# Mutating a minibinder against a hemerythrin domain-containing protein

The target was a hemerythrin domain-containing protein from Cyanobacteriota.

Target sequence: MLAAEHRSIEQRIDALEAANHAVEAERRFRELYRILFLHHYGETLVFYPSMREYEQTAVYLETVEEEHSTTMVLLEQMRQLSPVDPTFQARLDELKELIMGHIEEEENEIFAAVRTCMDEQELRQLAQEFKSIQIKTAPKIEARIKDLNP

Starting binder sequence: HSLSEEGLSEEERRERIEDAIKAILRRIADRLEKGAARPEVVILSLKGILDVLKELGLDPEFAAQVSEAIKVLGKEYRDPRRAIRYINIAIA

Computed backbone of the complex, before any changes:
């Protein structure tokens, strides 16, 4: 269920905001980076193609795809900054607002729209594909994170 | 001592990701064959998939075949059979 993943994303943002030391902030940022990329892959490969097929859900895609694009830009900018840089903190504030609004739209509007046009069999298949792609891509993301940290 | 085979090789990890994406592509091709999916919508979905394939650094031939399906769909909206063939080749 995506709601549990959203709770985990929210917790990791809060943990990064609360970090007291640069080393801890870097560690927590890498964890947030990981979960956001997995979320991005699951939605882009699995959910968004199916949402595109139905007018009831396709209307949301321009907004959610723009939010994903902005999220990836913010993550890359933050990766290039020290966590103690005021610019890193400003980008984190922007990222938090963006992600919280994205989650709210998904949980309050998009999930309801999906249920109007996709039956339970289709939703179960999409959930299986979503979990499958995240499990299989996780090691690749872990390797990428380790390459960034000498 | 390197007797342990519990870890997957990089090739094996790549193959598992590709198999998962192939299942997604097979579903798209099936819908396109049945006339249940519109070619212009499929183009956008394949572009998103192609971006992820490049980002993950998967087999360039796989990415190239998805790219060709996009081009053919863009040129031949009315008859998607050639694009479906490229998708099926990528899956094989």
């Amino acid at each position: 269920m995506l709601a549990a993943e959203h709770r985990s994303i929210e917790q990791r943002i809060d943990a990064l905001e609360a970090a007291n030391h640069a080393v801890e902030a870097e560690r927590r940022f890498r964890e947030l980076y990981r979960i956001l990329f997995l979320h991005h892959y699951g939605e882009t490969l699995v959910f968004y193609p199916s949402m595109r097929e139905y007018e009831q859900t396709a209307v949301y895609l321009e907004t959610v795809e723009e939010e994903h694009s902005t999220t990836m830009v913010l993550l890359e900018q933050m990766r290039q900054l020290s966590p103690v840089d005021p610019t890193f903190q400003a980008r984190l504030d922007e990222l938090k607002e963006l992600i919280m609004g994205h989650i709210e739209e998904e949980e309050n509007e998009i999930f309801a729209a999906v249920r109007t046009c996709m039956d339970e069999q289709e939703l179960r298949q999409l959930a299986q594909e979503f979990k499958s792609i995240q499990i299989k891509t996780a090691p690749k993301i872990e390797a990428r994170i380790k390459d960034l940290n000498p | 001592h390197s007797l342990s085979e519990e870890g997957l090789s990089e090739e094996e990890r790549r193959e598992r990701i590709e198999d998962a994406i192939k299942a997604i592509l097979r579903r798209i091709a099936d819908r396109l064959e049945k006339g249940a999916a519109r070619p212009e919508v499929v183009i956008l979905s394949l572009k998103g998939i192609l971006d992820v394939l490049k980002e993950l650094g998967l087999d360039p031939e796989f990415a190239a075949q998805v790219s060709e399906a996009i081009k053919v769909l863009g040129k031949e909206y009315r008859d998607p059979r050639r694009a479906i063939r490229y998708i099926n080749i990528a899956i094989a």

All structures here, and all gains and losses, were estimated by computation rather than measured.

## Trial 1: G48→D

The binder mutation G48→D outperformed the starting design in silico. Glycine, in the binder's third helix, had only grazed target T44. Aspartate rested against that threonine and formed a salt bridge with target R52, although it also lay near the like-charged target E65. The new ion pair and packing probably outweighed that repulsion. This variant became the parent sequence.

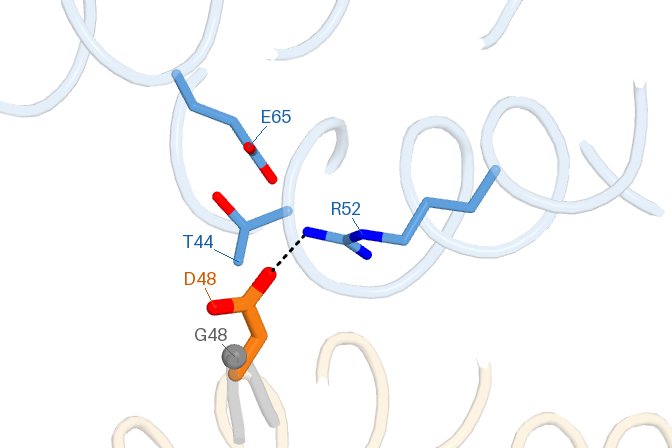
G48→D is shown with target T44, R52 and E65, the old side chain in gray, the new one in orange and the target's residues in blue. Throughout, dashed lines are the polar contacts of just the one model drawn; a bond that most other predictions lack is treated as absent in the text.

## Trial 2: E10→Q and D48→A

The pair E10→Q and D48→A was strongly disfavored by the calculation, and the parent sequence stayed. No reliable complex was predicted. Binder E10, in the second helix, had formed a salt bridge with target K140, as D48 had with target R52. Both replacements were neutral, so losing these ion pairs together was a plausible cause, though their shares could not be separated.

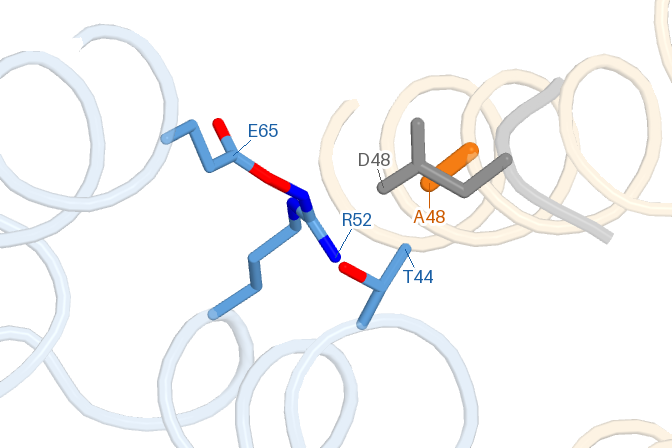
D48→A is shown with target T44, R52 and E65.

## Trial 3: R27→K, S45→A and L56→R

With R27→K, S45→A and L56→R, the binder was far less likely to bind, by the model. Its position on the target became uncertain, and the mutations were dropped.

In the second helix, binder R27 had hydrogen-bonded to target S50 and paired with target E129. Lysine keeps the charge but is shorter and offers fewer hydrogen-bonding directions. In the third helix, alanine removed the hydroxyl of binder S45, a residue that had hydrogen-bonded to target R52. Arginine put a positive charge where binder L56 had lain against target Y41 and the positive K140. Any of these changes could have been responsible.

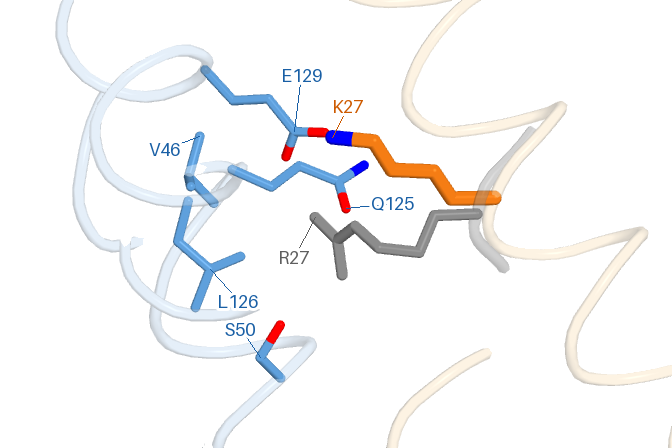
R27→K is shown with target S50 and E129, the variant laid onto the earlier design's pose.

## Trial 4: R27→L and E55→F

R27→L with E55→F underperformed badly in silico, yielding no dependable binding mode, and neither was kept. Leucine could not reproduce the polar bonds from binder R27 to target S50 and E129. Binder E55, in the third helix, had hydrogen-bonded to target Y41 and formed a salt bridge with target R144, and a phenyl ring can do neither. Hydrophobic bulk appeared to be a poor substitute at one or both sites.

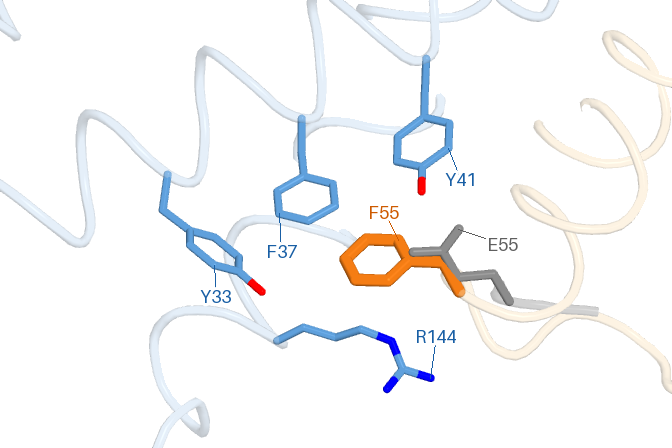
E55→F is shown with target Y33, F37, Y41 and R144.

## Trial 5: A37→V, G57→D and D79→N

The loop mutations A37→V, G57→D and D79→N were favored by the calculation and entered the parent sequence. Valine packed against target E53, which alanine had only brushed, while binder positions 57 and 79 had no lasting target contact before or after. Elsewhere, binder R27 gained a hydrogen bond to the backbone of target V46 and packing against E129, and binder I49 lost its packing on target L45. The larger valine may have helped, but it was not tested alone.

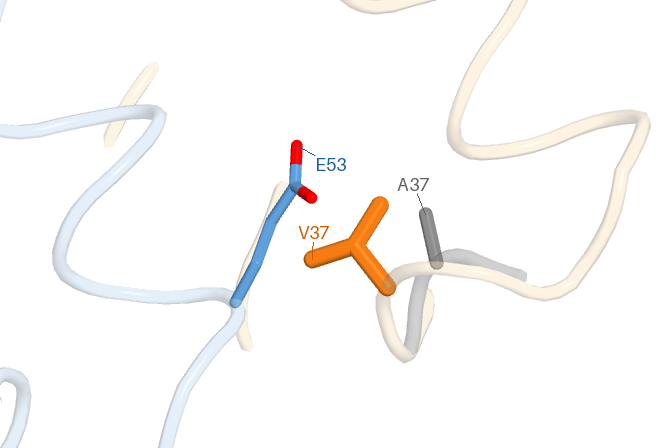
A37→V is shown with target E53.

## Trial 6: R16→M, I24→S and L56→Y

The combination R16→M, I24→S and L56→Y made binding much less likely, by the model, and was discarded. The binder could not be placed with confidence. In its second helix, R16 had leaned on target K136, and I24 had covered target L45 and V46. A small, polar serine would probably leave that hydrophobic patch poorly covered. Tyrosine may also have crowded the space that binder L56 had filled beside target Y41 and K140.

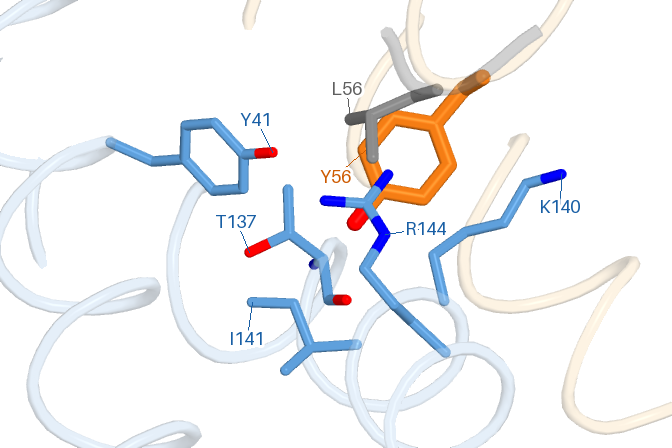
L56→Y is shown with target Y41, K140 and R144, the variant laid onto the earlier design's pose.

## Trial 7: L3→N and R27→W

L3→N and R27→W fell far short of the parent sequence in silico and were not retained. The predicted docking was unreliable. Binder L3, in the first helix, had touched target E142. Binder R27 had hydrogen-bonded to target S50 and the V46 backbone, lain against Q125 and formed a salt bridge with E129. A rigid, neutral tryptophan seemed ill suited to that network, although the loss of leucine may also have mattered.

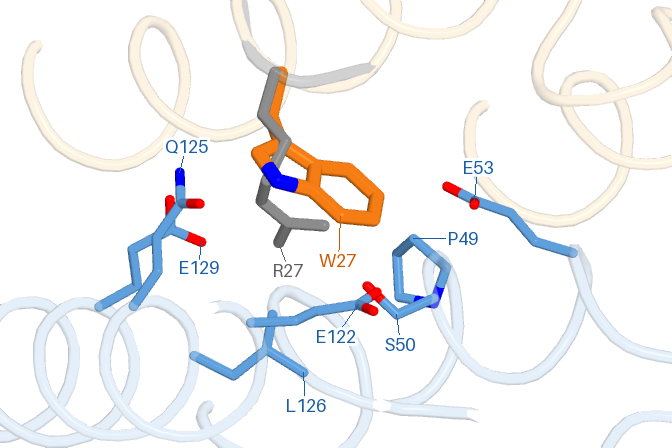
R27→W is shown with target S50, Q125 and E129, the variant laid onto the earlier design's pose.

## Trial 8: A20→E, A23→R and V52→Y

For A20→E, A23→R and V52→Y, the calculation was heavily unfavorable, and the parent sequence was unchanged. No convincing complex emerged. In the second helix, binder A20 had lightly touched target S132, I133 and K136, and A23 had just reached target E129. In the third, binder V52 had nestled against target Y41 and L45. Every replacement was larger, so crowding was a reasonable explanation, despite the opposite charges available near positions 20 and 23.

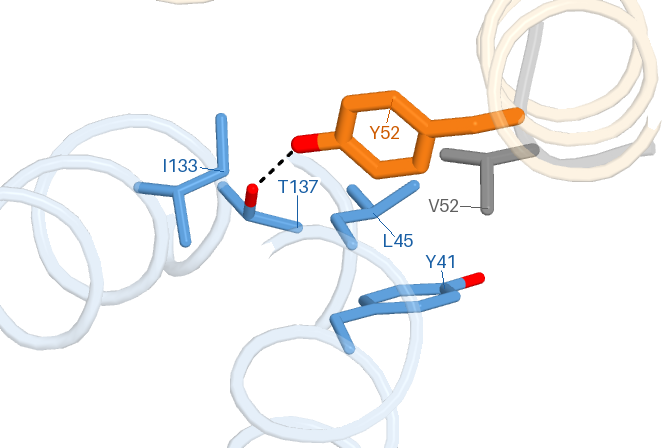
V52→Y is shown with target Y41, L45, I133 and T137.

## Trial 9: V41→A and K54→R

With V41→A and K54→R, both in the third helix, the binder was more likely to bind, by the model, and both were carried forward. Alanine packed against target R52 as valine had, and neither residue at binder position 54 made a persistent target contact. The contacts therefore did not explain the gain. Alanine generally suits a helix better than valine does, which may have contributed.

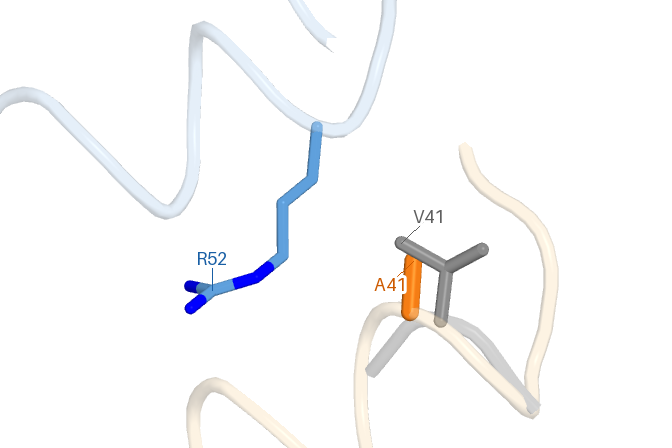
V41→A is shown with target R52.

## Trial 10: R16→S, R31→S and V37→A

R16→S, R31→S and V37→A underperformed in silico, so the parent sequence stood. Serine at binder position 16 scarcely reached target K136. At position 31, in the second helix, arginine had packed against target E53 and formed a salt bridge with it, whereas serine offered only a hydrogen bond. Alanine at position 37 still packed on E53. The shorter side chains probably gave up useful surface and charge pairing.

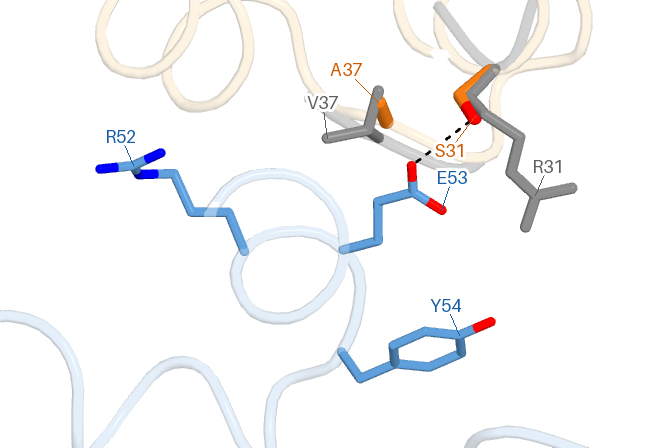
R31→S and V37→A are shown with target R52, E53 and Y54.

## Trial 11: A41→K

The calculation strongly disfavored A41→K, which was rejected. Binder A41 had sat against target R52, and with lysine there the model found no trustworthy arrangement. As the only mutation, it accounted for the loss. Alanine and valine had both been accommodated, suggesting that lysine was too long, was repelled by the arginine, or both.

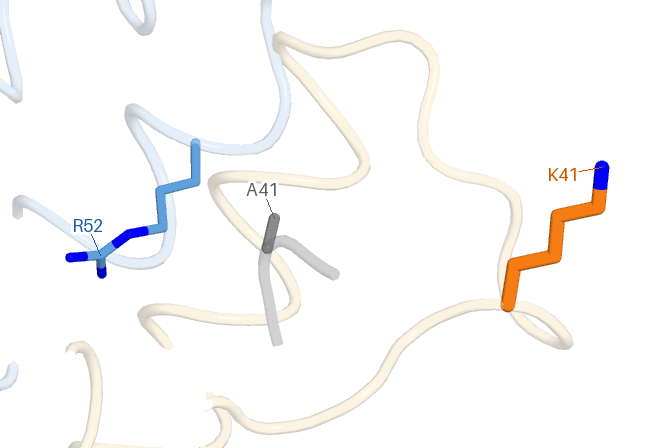
A41→K is shown with target R52, the variant laid onto the earlier design's pose.

## Trial 12: H1→V, R16→W and R31→K

The variant with H1→V, R16→W and R31→K was far less likely to bind, by the model, and was set aside. The binder's first residue made no stable target contact in either form, and tryptophan still lay on target K136. Lysine preserved the packing and salt bridge with target E53 and added a salt bridge with E122. Elsewhere, binder S45 lost its hydrogen bond to target R52. These modest differences did not readily explain so large a decline.

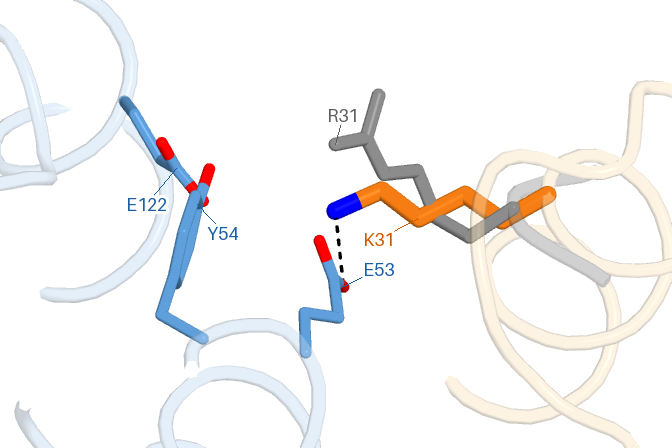
R31→K is shown with target E53, Y54 and E122.

## Trial 13: E5→P, E10→R and E55→V

E5→P, E10→R and E55→V underperformed by a wide margin in silico and were abandoned. Position 5 stayed clear of the target, though proline could have disturbed the binder's first helix. Reversing the charge at position 10 removed the salt bridge with target K140. Valine at position 55 packed on target F37 but gave up the bonds to Y41 and R144.

Binder I49 regained target L45, but binder I17, I24 and R27 lost packing on target K140, V46 and E129, respectively. Removing the two interface glutamates may have loosened the wider fit.

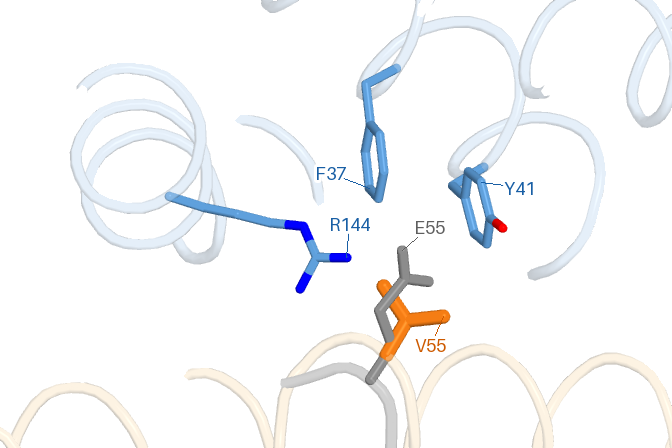
E55→V is shown with target F37, Y41 and R144.

## Trial 14: I49→T, E76→N and A83→G

The calculation favored I49→T, E76→N and A83→G, and the parent sequence took on all three. In the third helix, threonine only skimmed target L45, as isoleucine had. Binder positions 76, in a loop, and 83, in the fifth helix, stayed away from the target. Binder I24 gained packing on target E129, hinting at a small adjustment in fit, but the mutated residues' own contacts offered no explanation.

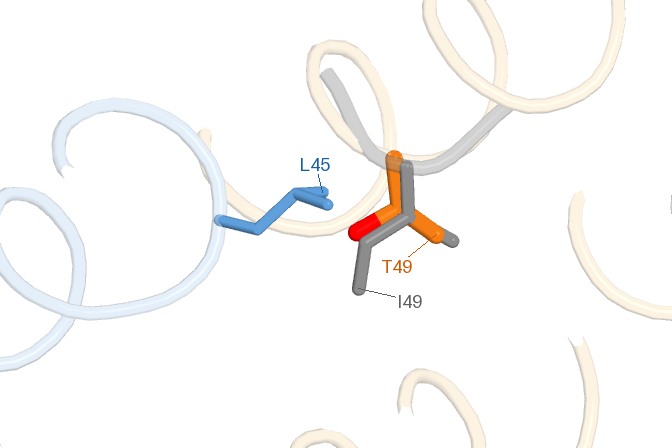
I49→T is shown with target L45.

## Trial 15: R14→K, V37→F and L56→E

R14→K, V37→F and L56→E were sharply disfavored by the calculation and were not adopted. The binder settled into a different pose. In its second helix, R14 had sat near the like-charged target K140, whereas lysine had no regular partner. Phenylalanine at position 37 left target E53 and only grazed E66. Glutamate at position 56 lost leucine's packing on target Y41 and K140 and its backbone hydrogen bond with K140. These losses could have been either causes or consequences of the move.

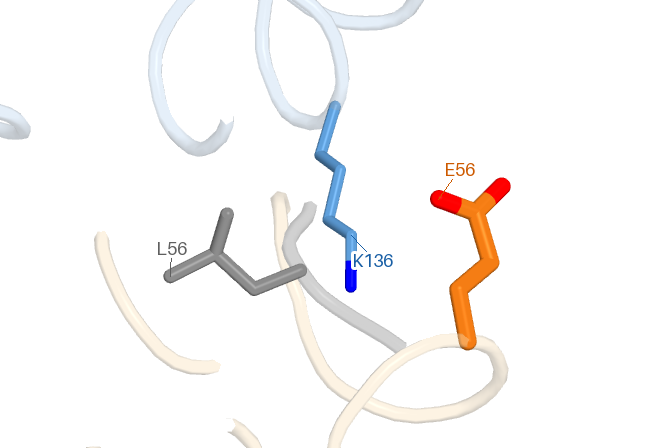
L56→E is shown with target K136, the old binder laid onto the new pose.

## What the predictions favored

The best design came from trial 14. It far outperformed the starting design in silico and had a confidently predicted interface. It carried A37→V, V41→A, G48→D, I49→T, K54→R, G57→D, E76→N, D79→N and A83→G.

Final binder sequence: HSLSEEGLSEEERRERIEDAIKAILRRIADRLEKGAVRPEAVILSLKDTLDVLRELDLDPEFAAQVSEAIKVLGKNYRNPRRGIRYINIAIA

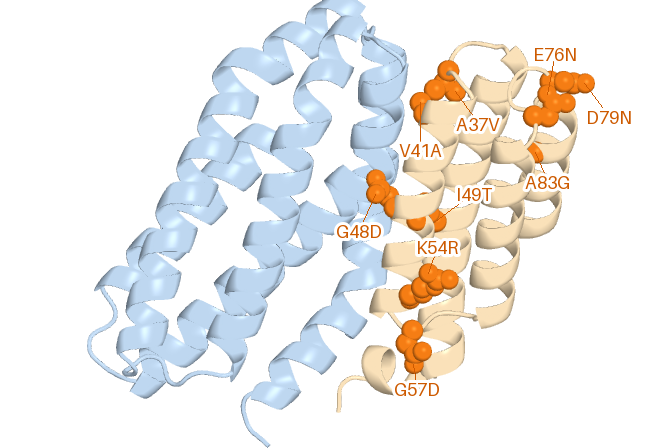
The final complex is shown with the target in pale blue, the binder in pale orange and the side chains that differ from the start as orange spheres.

The binder's second and third helices carried the modelled interface. The predictions favored aliphatic side chains at its center: binder I21, I24 and V52 against target L45, I17 against target K136, T137 and K140, and V52 and L56 against target Y41.

Around this center, they favored complementary charges and hydrogen bonds. Binder D48 paired with target R52, E10 with target K140, and R31 with target E53. Binder E55 hydrogen-bonded to target Y41 and R144, and S45 to target R52. Binder R27 linked target V46, S50 and E129, and every variant replacing it fared much worse, as did every variant replacing L56.

Only the benefit of D48 and the cost of K41 were isolated, so the other preferences remained inferences from combined mutations. On that evidence, the predictions favored keeping binder position 41 small and uncharged beside target R52. They argued against removing the acids at binder positions 10, 48 and 55, shortening the arginines at 16 and 31, and forcing bulky or charged side chains into the close-fitting positions 20, 23, 52 and 56.